# A minibinder against a Bacteroidota response regulator

A loop leucine sat at the heart of this binding site, between an acidic helix on one side and a second leucine-bearing loop on the other. The target was a response regulator from Bacteroidota, and the binder was a 76-residue miniprotein. All structures here were modeled, so every effect on binding should be read as a prediction.

Target sequence: MSSAIKILLADDDKEDQLILSDAFEQIGITNVVHFVDNGENALRHLEQCYVENALPQLIILDLNMPRMNGTQTLRLAKKDERFKHIPIIIYSTSLNNIEKDECIRLGAHSYIIKPLTFSEYVKSAQYFYNLCSTN

Starting binder sequence: MSPEEYALMLNRKFRRRYKRLARQLGGRFAPVRFVIEDANGRPIVEVVFTPDDAEETDEEQDERVRRAMRAYAAAQ

Structure prediction before any mutation:
């Protein structure tokens, strides 16, 4: 069975996009993630996916993005009847518990701190992919 | 991007992230090991950063990584 896009990932940091893409490739998974670089593009992509009956099974959001940040994107996606069922993981560089608690209250599935090693990125990629498989 | 450029990019990014997280915790830097790995996850180079390294510039730290990589290559 051919792979289809299962994950929408919003992050304006091209290096973090590359690192995670390489981590997926390390575990033999390609063409599963669609990357966008801000929240507006994430929502626009979700609208297109909805029309095409091809919604992703998982959304991953960085918090600090230009134009529309991850918290705003989370809020809007969770208020939308078309998208609110899709699990959203916040993938952040910050230990701020106030920010974490807000994301959880807004309906985030979980709040994960971006790792400090490539091998931990590989573990993250496996975890993200496994979330798609269980739905 | 060459394998060397990729390794330097990873090291710099993770080093900066560690420093940011340590400041958020209000603590001093503990020595931390950054391991550069090949495509199979095998370690190529290990670089240790210590509290004294916190005053180095990014370029000084990059040069330490380059030196470690050259030493590793020479030992193969």
């Amino acid at each position: 069975m051919s792979s289809a896009i299962k994950i929408l990932l919003a992050d304006d940091d091209k290096e973090d996009q590359l690192i995670l893409s390489d981590a997926f490739e390390q575990i033999g998974i390609t063409n599963v993630v669609h990357f966008v670089d801000n929240g507006e593009n994430a929502l626009r992509h979700l609208e297109q996916c909805y029309v095409e009956n091809a919604l992703p099974q998982l959304i991953i959001l960085d918090l600090n993005m230009p134009r529309m940040n991850g918290t705003q994107t989370l809020r809007l996606a969770k208020k939308d009847e078309r998208f609110k069922h899709i699990p959203i993981i916040i993938y952040s560089t910050s230990l701020n518990n106030i920010e974490k608690d807000e994301c959880i209250r807004l309906g985030a599935h979980s709040y994960i701190i971006k790792p400090l090693t490539f091998s931990e990125y590989v573990k993250s990629a496996q975890y993200f992919y496994n979330l798609c498989s269980t739905n | 991007m060459s394998p060397e450029e990729y390794a330097l990019m990873l090291n710099r990014k993770f080093r900066r992230r560690y420093k940011r997280l340590a400041r958020q915790l209000g603590g001093r830097f503990a020595p931390v090991r950054f391991v550069i790995e090949d495509a199979n996850g095998r370690p190529i180079v290990e670089v240790v950063f210590t509290p004294d390294d916190a005053e180095e510039t990014d370029e000084e730290q990059d040069e330490r990584v380059r030196r470690a990589m050259r030493a590793y290559a020479a030992a193969q």

The central leucine was the target's L116. The binder laid its first helix across the site, with Y6, M9 and L10 against the target helix bearing E15, L18, I19 and D22. Binder K13 and R17 met the target's acidic cluster of D13, E15 and D16, while binder F14, Y18, L21 and L25 lay along the surface from target Y121 past L116 to L95. Each variant was made from the baseline, the best design up to that point, and compared with it.

## The loops bearing L95 and L116

R20E+L21R+V32L was predicted to be beneficial and became the baseline. Binder R21 gave up the leucine's contact with target I113 but still lay against L95 and L116, and it added a hydrogen bond to the backbone of K114. Arginine can do both jobs because its polar tip sits on a long hydrocarbon stem. On the binder's first strand, L32 reached target L116, which the shorter valine had not, while E20 made no lasting contact. No single mutation could be credited.

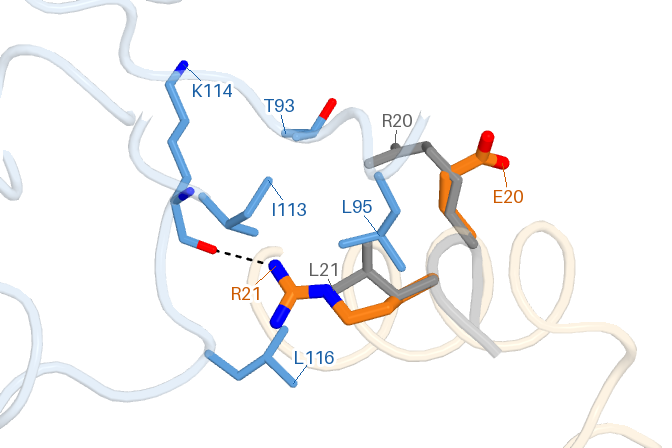
L21R and R20E near target T93, L95, I113, K114 and L116, with old side chains gray, new ones orange and target residues blue. Only one of the repeated predictions is pictured each time, with dashes for its possible hydrogen bonds; the description keeps to bonds found in a majority of the models.

With F14S+R21E, predicted affinity fell sharply, and the binder could no longer be placed with confidence. Binder F14 had rested against target L116, T117, F118 and Y121, a surface that serine is too small to cover. Glutamate also could not donate R21's hydrogen bond, so either loss may have mattered.

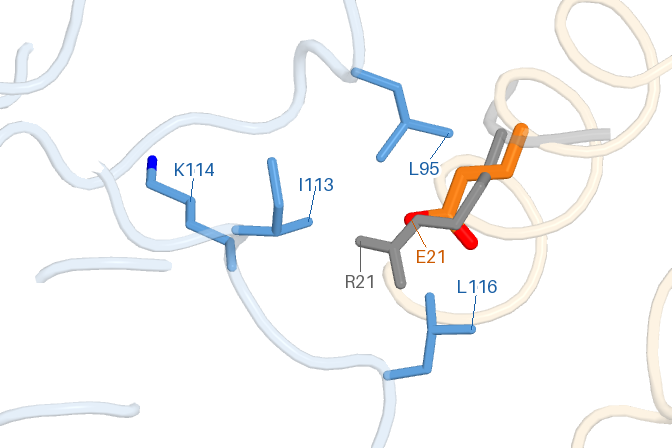
R21E, overlaid on the baseline pose, near target L95, I113, K114 and L116.

## Helix 1 and the binder's periphery

L10Y+K13H+L32N was computed to be strongly unfavorable, leaving no reliable model of the complex. Binder L10 had touched target I19, L32 had touched L116, and K13 had formed salt bridges with D13, E15 and D16. Histidine is shorter than lysine and mostly uncharged, and tyrosine may have been too bulky beside I19.

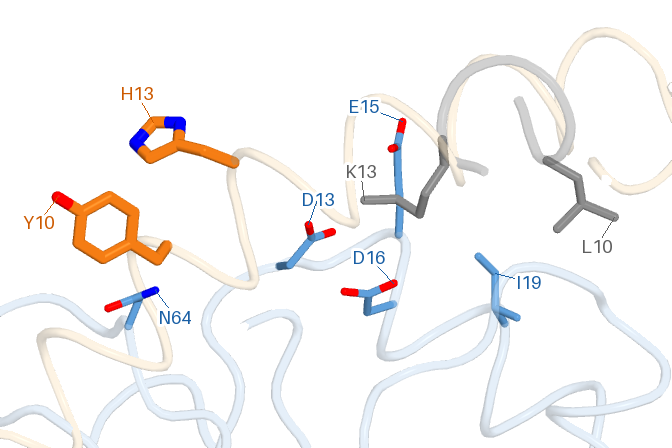
K13H and L10Y, overlaid on the baseline pose, near target D13, E15, D16 and I19.

Predicted affinity rose with E5S+A74R, and both mutations were carried forward. Neither position held a contact with the target before or after, although binder M1 now settled against target L18. The higher net positive charge might have suited this acidic site, but the contacts offered no direct explanation.

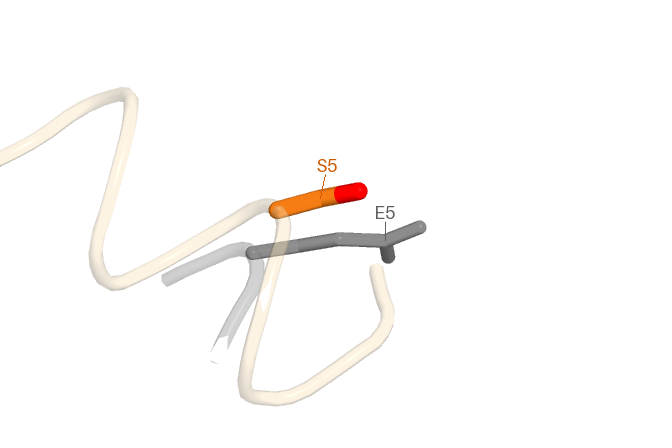
E5S, with no target residue close enough to be drawn.

The predicted effect of M9N+F14L+R17Q was strongly negative, and the binding mode became uncertain. Binder M9 had covered target E15 and I19, and F14 had spanned I19 through to Y121. Binder R17 had paired with target D16 and hydrogen-bonded to Y121 and the P115 backbone, despite the nearby positive charge of K114. Losing that arginine's charge and reach along with the aromatic ring probably weakened the center of the interface.

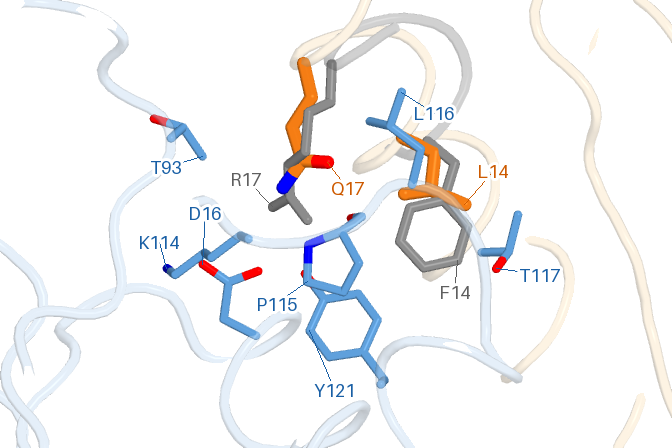
R17Q and F14L near target D16, T93, K114, P115, L116, T117 and Y121.

P3M+F29L+A54D was computed to be favorable and became the new baseline. Binder positions 3 and 54 stayed clear of the target, and L29 only grazed target L116, where phenylalanine had made fuller contact. Binder Q24, already bonded to the target's L95 backbone, gained a hydrogen bond to that of T93. Any benefit from the mutations thus seemed indirect.

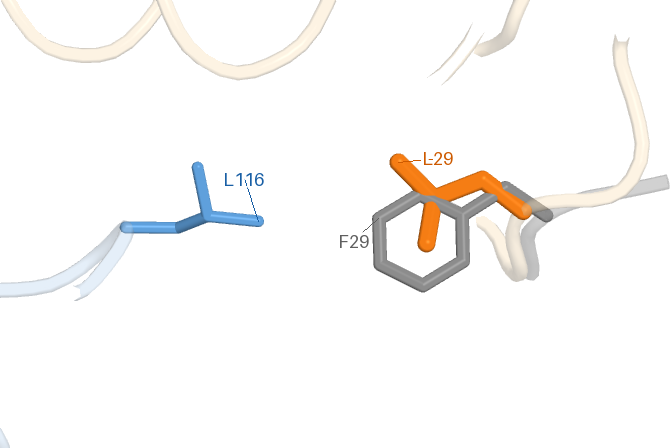
F29L beside target L116.

M3L+E20R+R21L lowered predicted affinity steeply. Binder L3 made no contact, and R20 just brushed target T93. Binder L21 still touched target L95 and L116 but could not bond to the K114 backbone. Binder Q24 also lost its bonds to the T93 and L95 backbones, and F14 lost contact with I19. Since this variant restored the starting residues at 20 and 21, it suggested that the E20 and R21 pair helped seat this end of the helix.

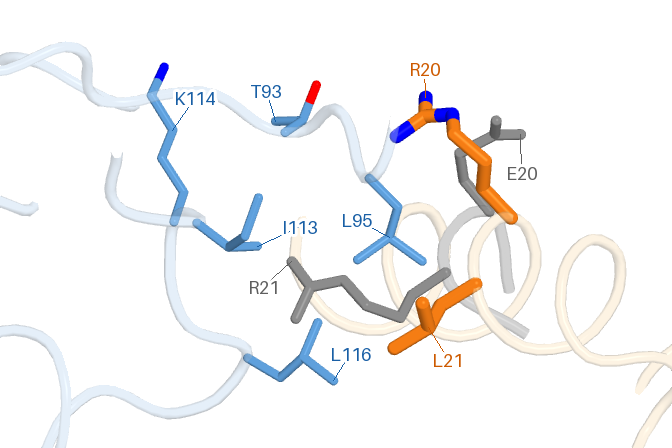
R21L and E20R near target T93, L95, I113, K114 and L116.

## The acidic helix and the aromatic patch

Y6N+L10Y+F14H was predicted to be highly deleterious, with no dependable placement of the binder. Binder Y6 had lain against target L18 and D22 and hydrogen-bonded to the latter. Asparagine offered less reach there, and histidine brought polarity to F14's largely hydrophobic site. Both variants containing L10Y lost a defined binding mode, though neither tested it alone.

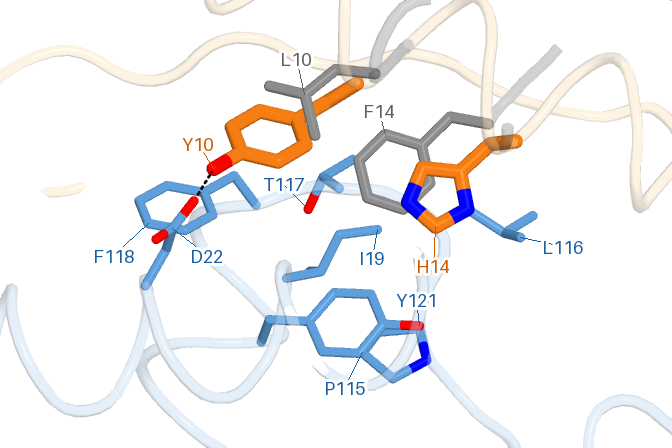
F14H and L10Y near target I19, D22, L116, T117, F118 and Y121.

Predicted affinity decreased with L10A+K13H+R17K. Binder A10 no longer reached target I19, and H13 made hydrogen bonds to E15 and D16 in place of lysine's salt bridges. Binder K17 paired with target D13 and D16 but lacked arginine's bonds to P115 and Y121 and its contact with L116. Binder R16 gained a salt bridge to target E15, while Y6 slipped off L18. Positive charge alone apparently did not reproduce what R17 supplied.

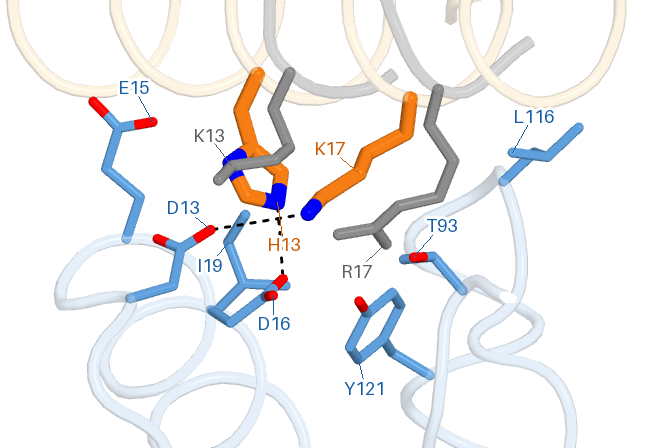
R17K and K13H near target D13, E15, D16, I19, T93, L116 and Y121.

The predicted effect of Y6F+Y18F+L29M was negative. Binder F18 and M29 met target L116 much as their predecessors had. The clearest change was at binder position 6, where phenylalanine still touched target D22 but lost both the hydrogen bond and the contact with L18. That made the missing hydroxyl a plausible cause.

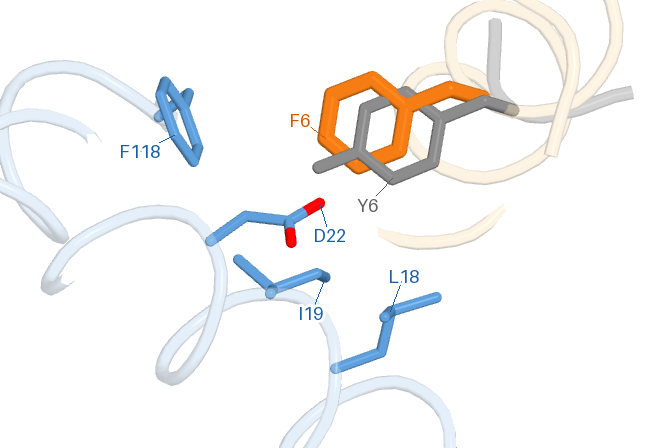
Y6F near target L18, I19, D22 and F118.

For F14M+R21I+L25I, predicted affinity dropped substantially. Binder M14 kept target L116 and Y121 but lost I19, T117 and F118. Binder I21 retained only L116, and I25 scarcely reached L95. All the new side chains were hydrophobic, which suggested that shape mattered too: methionine lacks a flat ring, and isoleucine branches close to the backbone and favors helices less than leucine does.

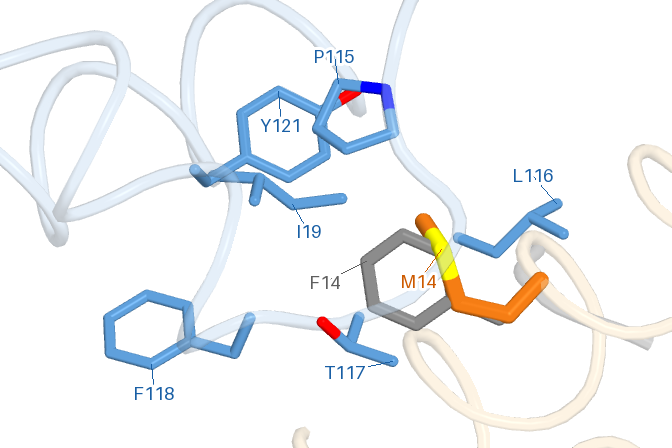
F14M near target I19, P115, L116, T117, F118 and Y121.

## The supporting scaffold and the interface edges

E37Y+Y72L was computed to be very unfavorable. Neither binder position, one on the first strand and one on the second helix, engaged the target in either form. The contacts did not explain the result, although a disturbance of the binder's own fold was possible.

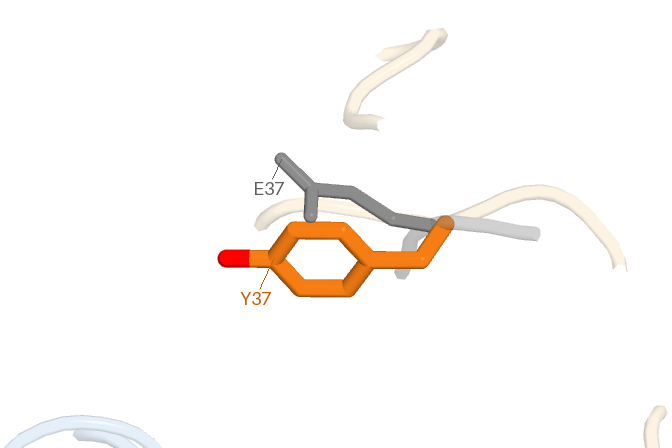
E37Y, with no target residue near enough to be shown.

Y6F+K13Y+R21H was predicted to be deleterious. Binder Y13 fitted against target E15, D16, I19 and Y121 and hydrogen-bonded to D16 and Y121, but lysine's salt bridges were gone. Binder R16 picked up bridges to target D13 and E15, while L10 left I19. Binder F6 touched target F118 but had no bond to D22, and H21 had none to K114. The new contacts apparently did not make up for those lost.

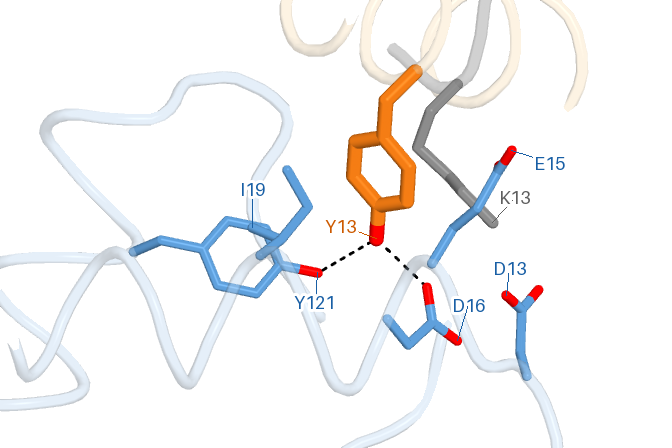
K13Y near target D13, E15, D16, I19 and Y121.

Predicted affinity fell a long way with F14G+R21L+L32V, and the model gave no trustworthy binding mode. Glycine removed the binder's ring from the patch around target F118 and Y121, and probably destabilized the helix too. The variant also gave up R21's hydrogen bond and shortened L32, which by then touched both target L116 and T117.

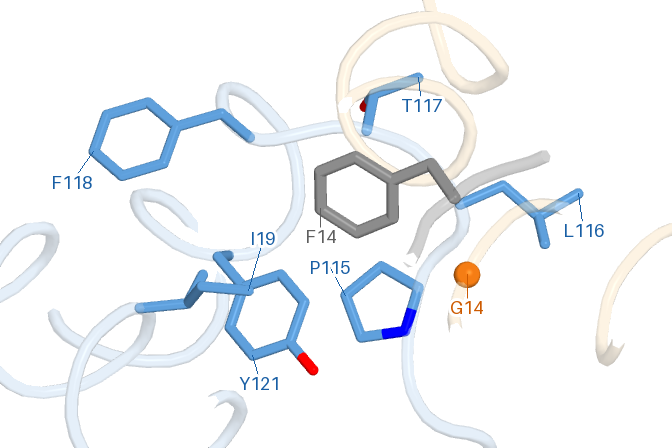
F14G, overlaid on the baseline pose, near target I19, L116, T117, F118 and Y121.

M1Y+Q24V+L32Y had a large negative predicted effect. Binder Y1 stayed on target L18, and Y32 traded the T117 contact for a hydrogen bond to the L116 backbone. Binder V24, which has no polar group in its side chain, lost the bonds to target T93 and L95, and Y6 no longer pressed against D22. Releasing the L95 loop was a likely contributor.

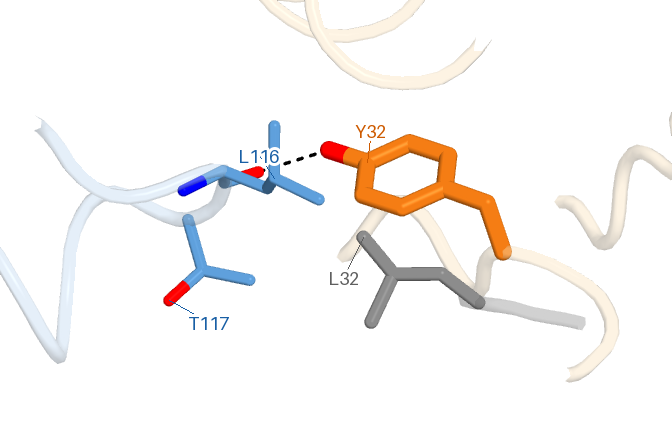
L32Y beside target L116 and T117.

M9R+L10I+Y18M was predicted to be strongly deleterious. Binder R9 gained a salt bridge with target E15 but left I19, while I10 and M18 kept their contacts with I19 and L116, respectively. Elsewhere, binder M1 lost target L18 and L32 lost T117. The added charge pair seemed unable to offset poorer nonpolar coverage.

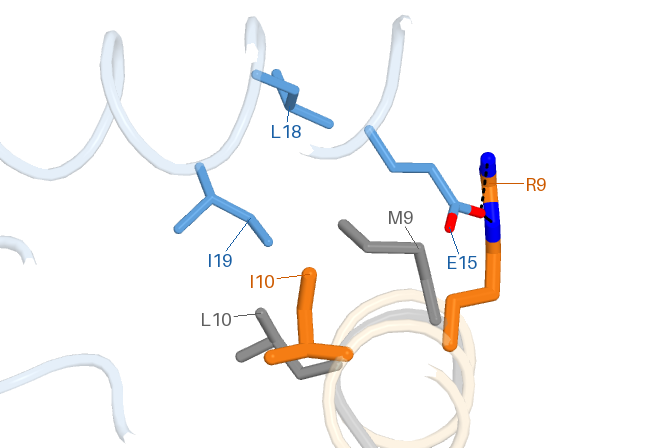
M9R and L10I near target E15, L18 and I19.

## The charged center and its flanks

K13E+R17H+L29H caused a steep decrease in predicted affinity and left the binder's position unresolved. Glutamate put a negative charge where binder K13 had faced target D13, E15 and D16, and histidine lacked R17's reach and dependable charge. Repulsion and lost salt bridges probably mattered more than the change to L29, which had only skimmed target L116.

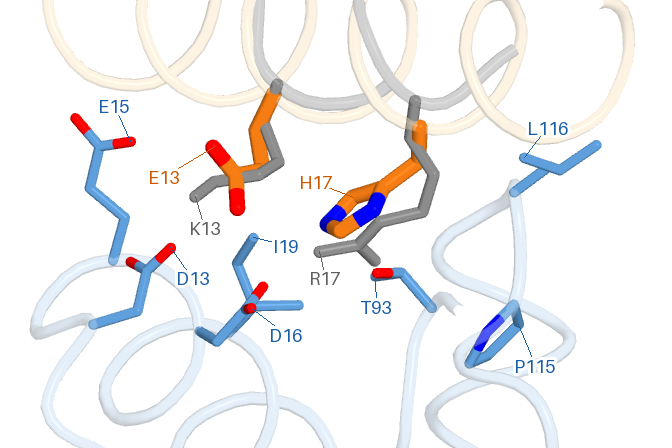
R17H and K13E, overlaid on the baseline pose, near target D13, E15, D16, T93, P115 and L116.

M1Q+Y6F+L25Q was computed to be unfavorable. Binder Q25 still lay against target L95, but Q1 hardly met L18. Binder F6 again reached target F118 while losing L18 and the bond to D22, and M9 moved onto L18. Every variant containing Y6F lowered predicted affinity, which pointed to the hydroxyl without isolating it.

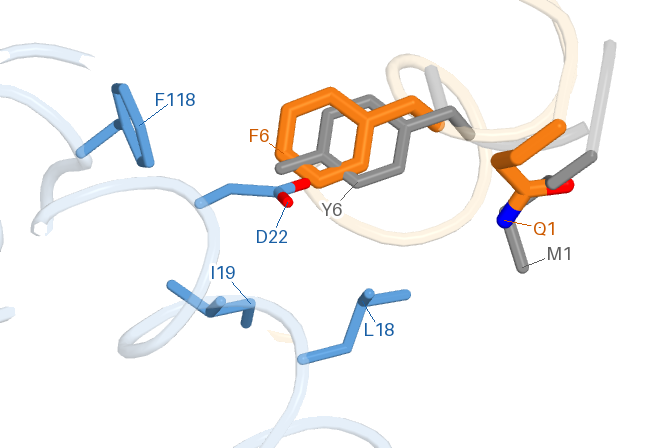
Y6F and M1Q near target L18, I19, D22 and F118.

N11L+R28N+L32N was predicted to be roughly neutral and was not adopted. Binder positions 11 and 28 had no stable target contacts either way, and M1 lost target L18. Binder N32 exchanged leucine's nonpolar contacts with target L116 and T117 for a hydrogen bond to the L116 backbone. This tolerance suggested that L10Y+K13H had caused most of the loss in the earlier variant containing L32N.

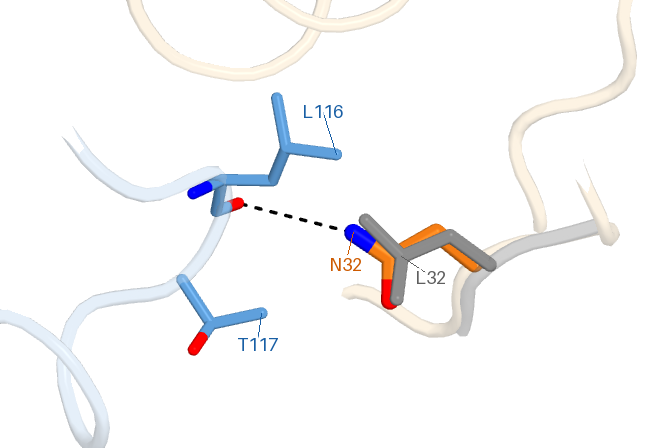
L32N beside target L116 and T117.

## The whole interface

The best design carried P3M+E5S+R20E+L21R+F29L+V32L+A54D+A74R. Its predicted affinity was far higher than that of the starting binder, and its interface was modeled with confidence.

Final binder sequence: MSMESYALMLNRKFRRRYKERARQLGGRLAPLRFVIEDANGRPIVEVVFTPDDDEETDEEQDERVRRAMRAYARAQ

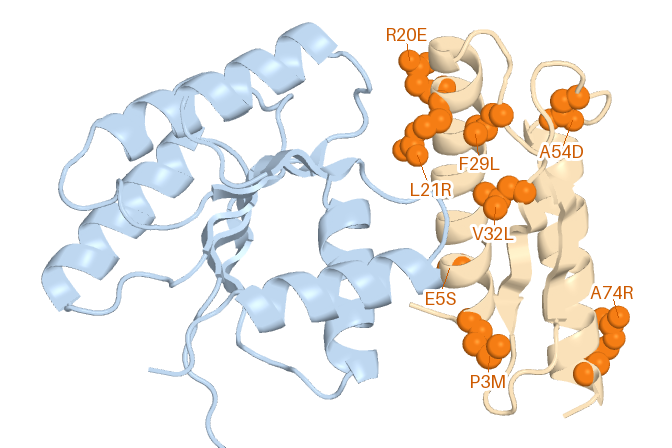
The final complex, with the target pale blue, the binder pale orange and side chains that differ from the start shown as orange spheres.

Because mutations always came in groups, the preferences at single positions remained inferences. At the center, the predictions favored phenylalanine at binder position 14, covering target I19, L116, T117, F118 and Y121. Beside it, they favored lysine at 13 for the target's acidic cluster and arginine at 17 to link D16, P115 and Y121.

Along the target's acidic helix, the predictions favored binder Y6 for its hydrogen bond to D22, with nonpolar M9 and L10 on I19. At the target's loops, they favored binder R21 and Q24, whose long side chains bonded to the backbone, with Y18 on L116 and L25 on L95. Binder position 32 appeared to accept either leucine or asparagine.

The changes to avoid, by these predictions, were a smaller or more polar residue at binder position 14, loss of positive charge at 13 or 17, tyrosine at 10, and removal of the hydrogen-bonding groups at 6, 21 or 24. Positions away from the target also needed care, since variants that altered only those positions moved predicted affinity in both directions.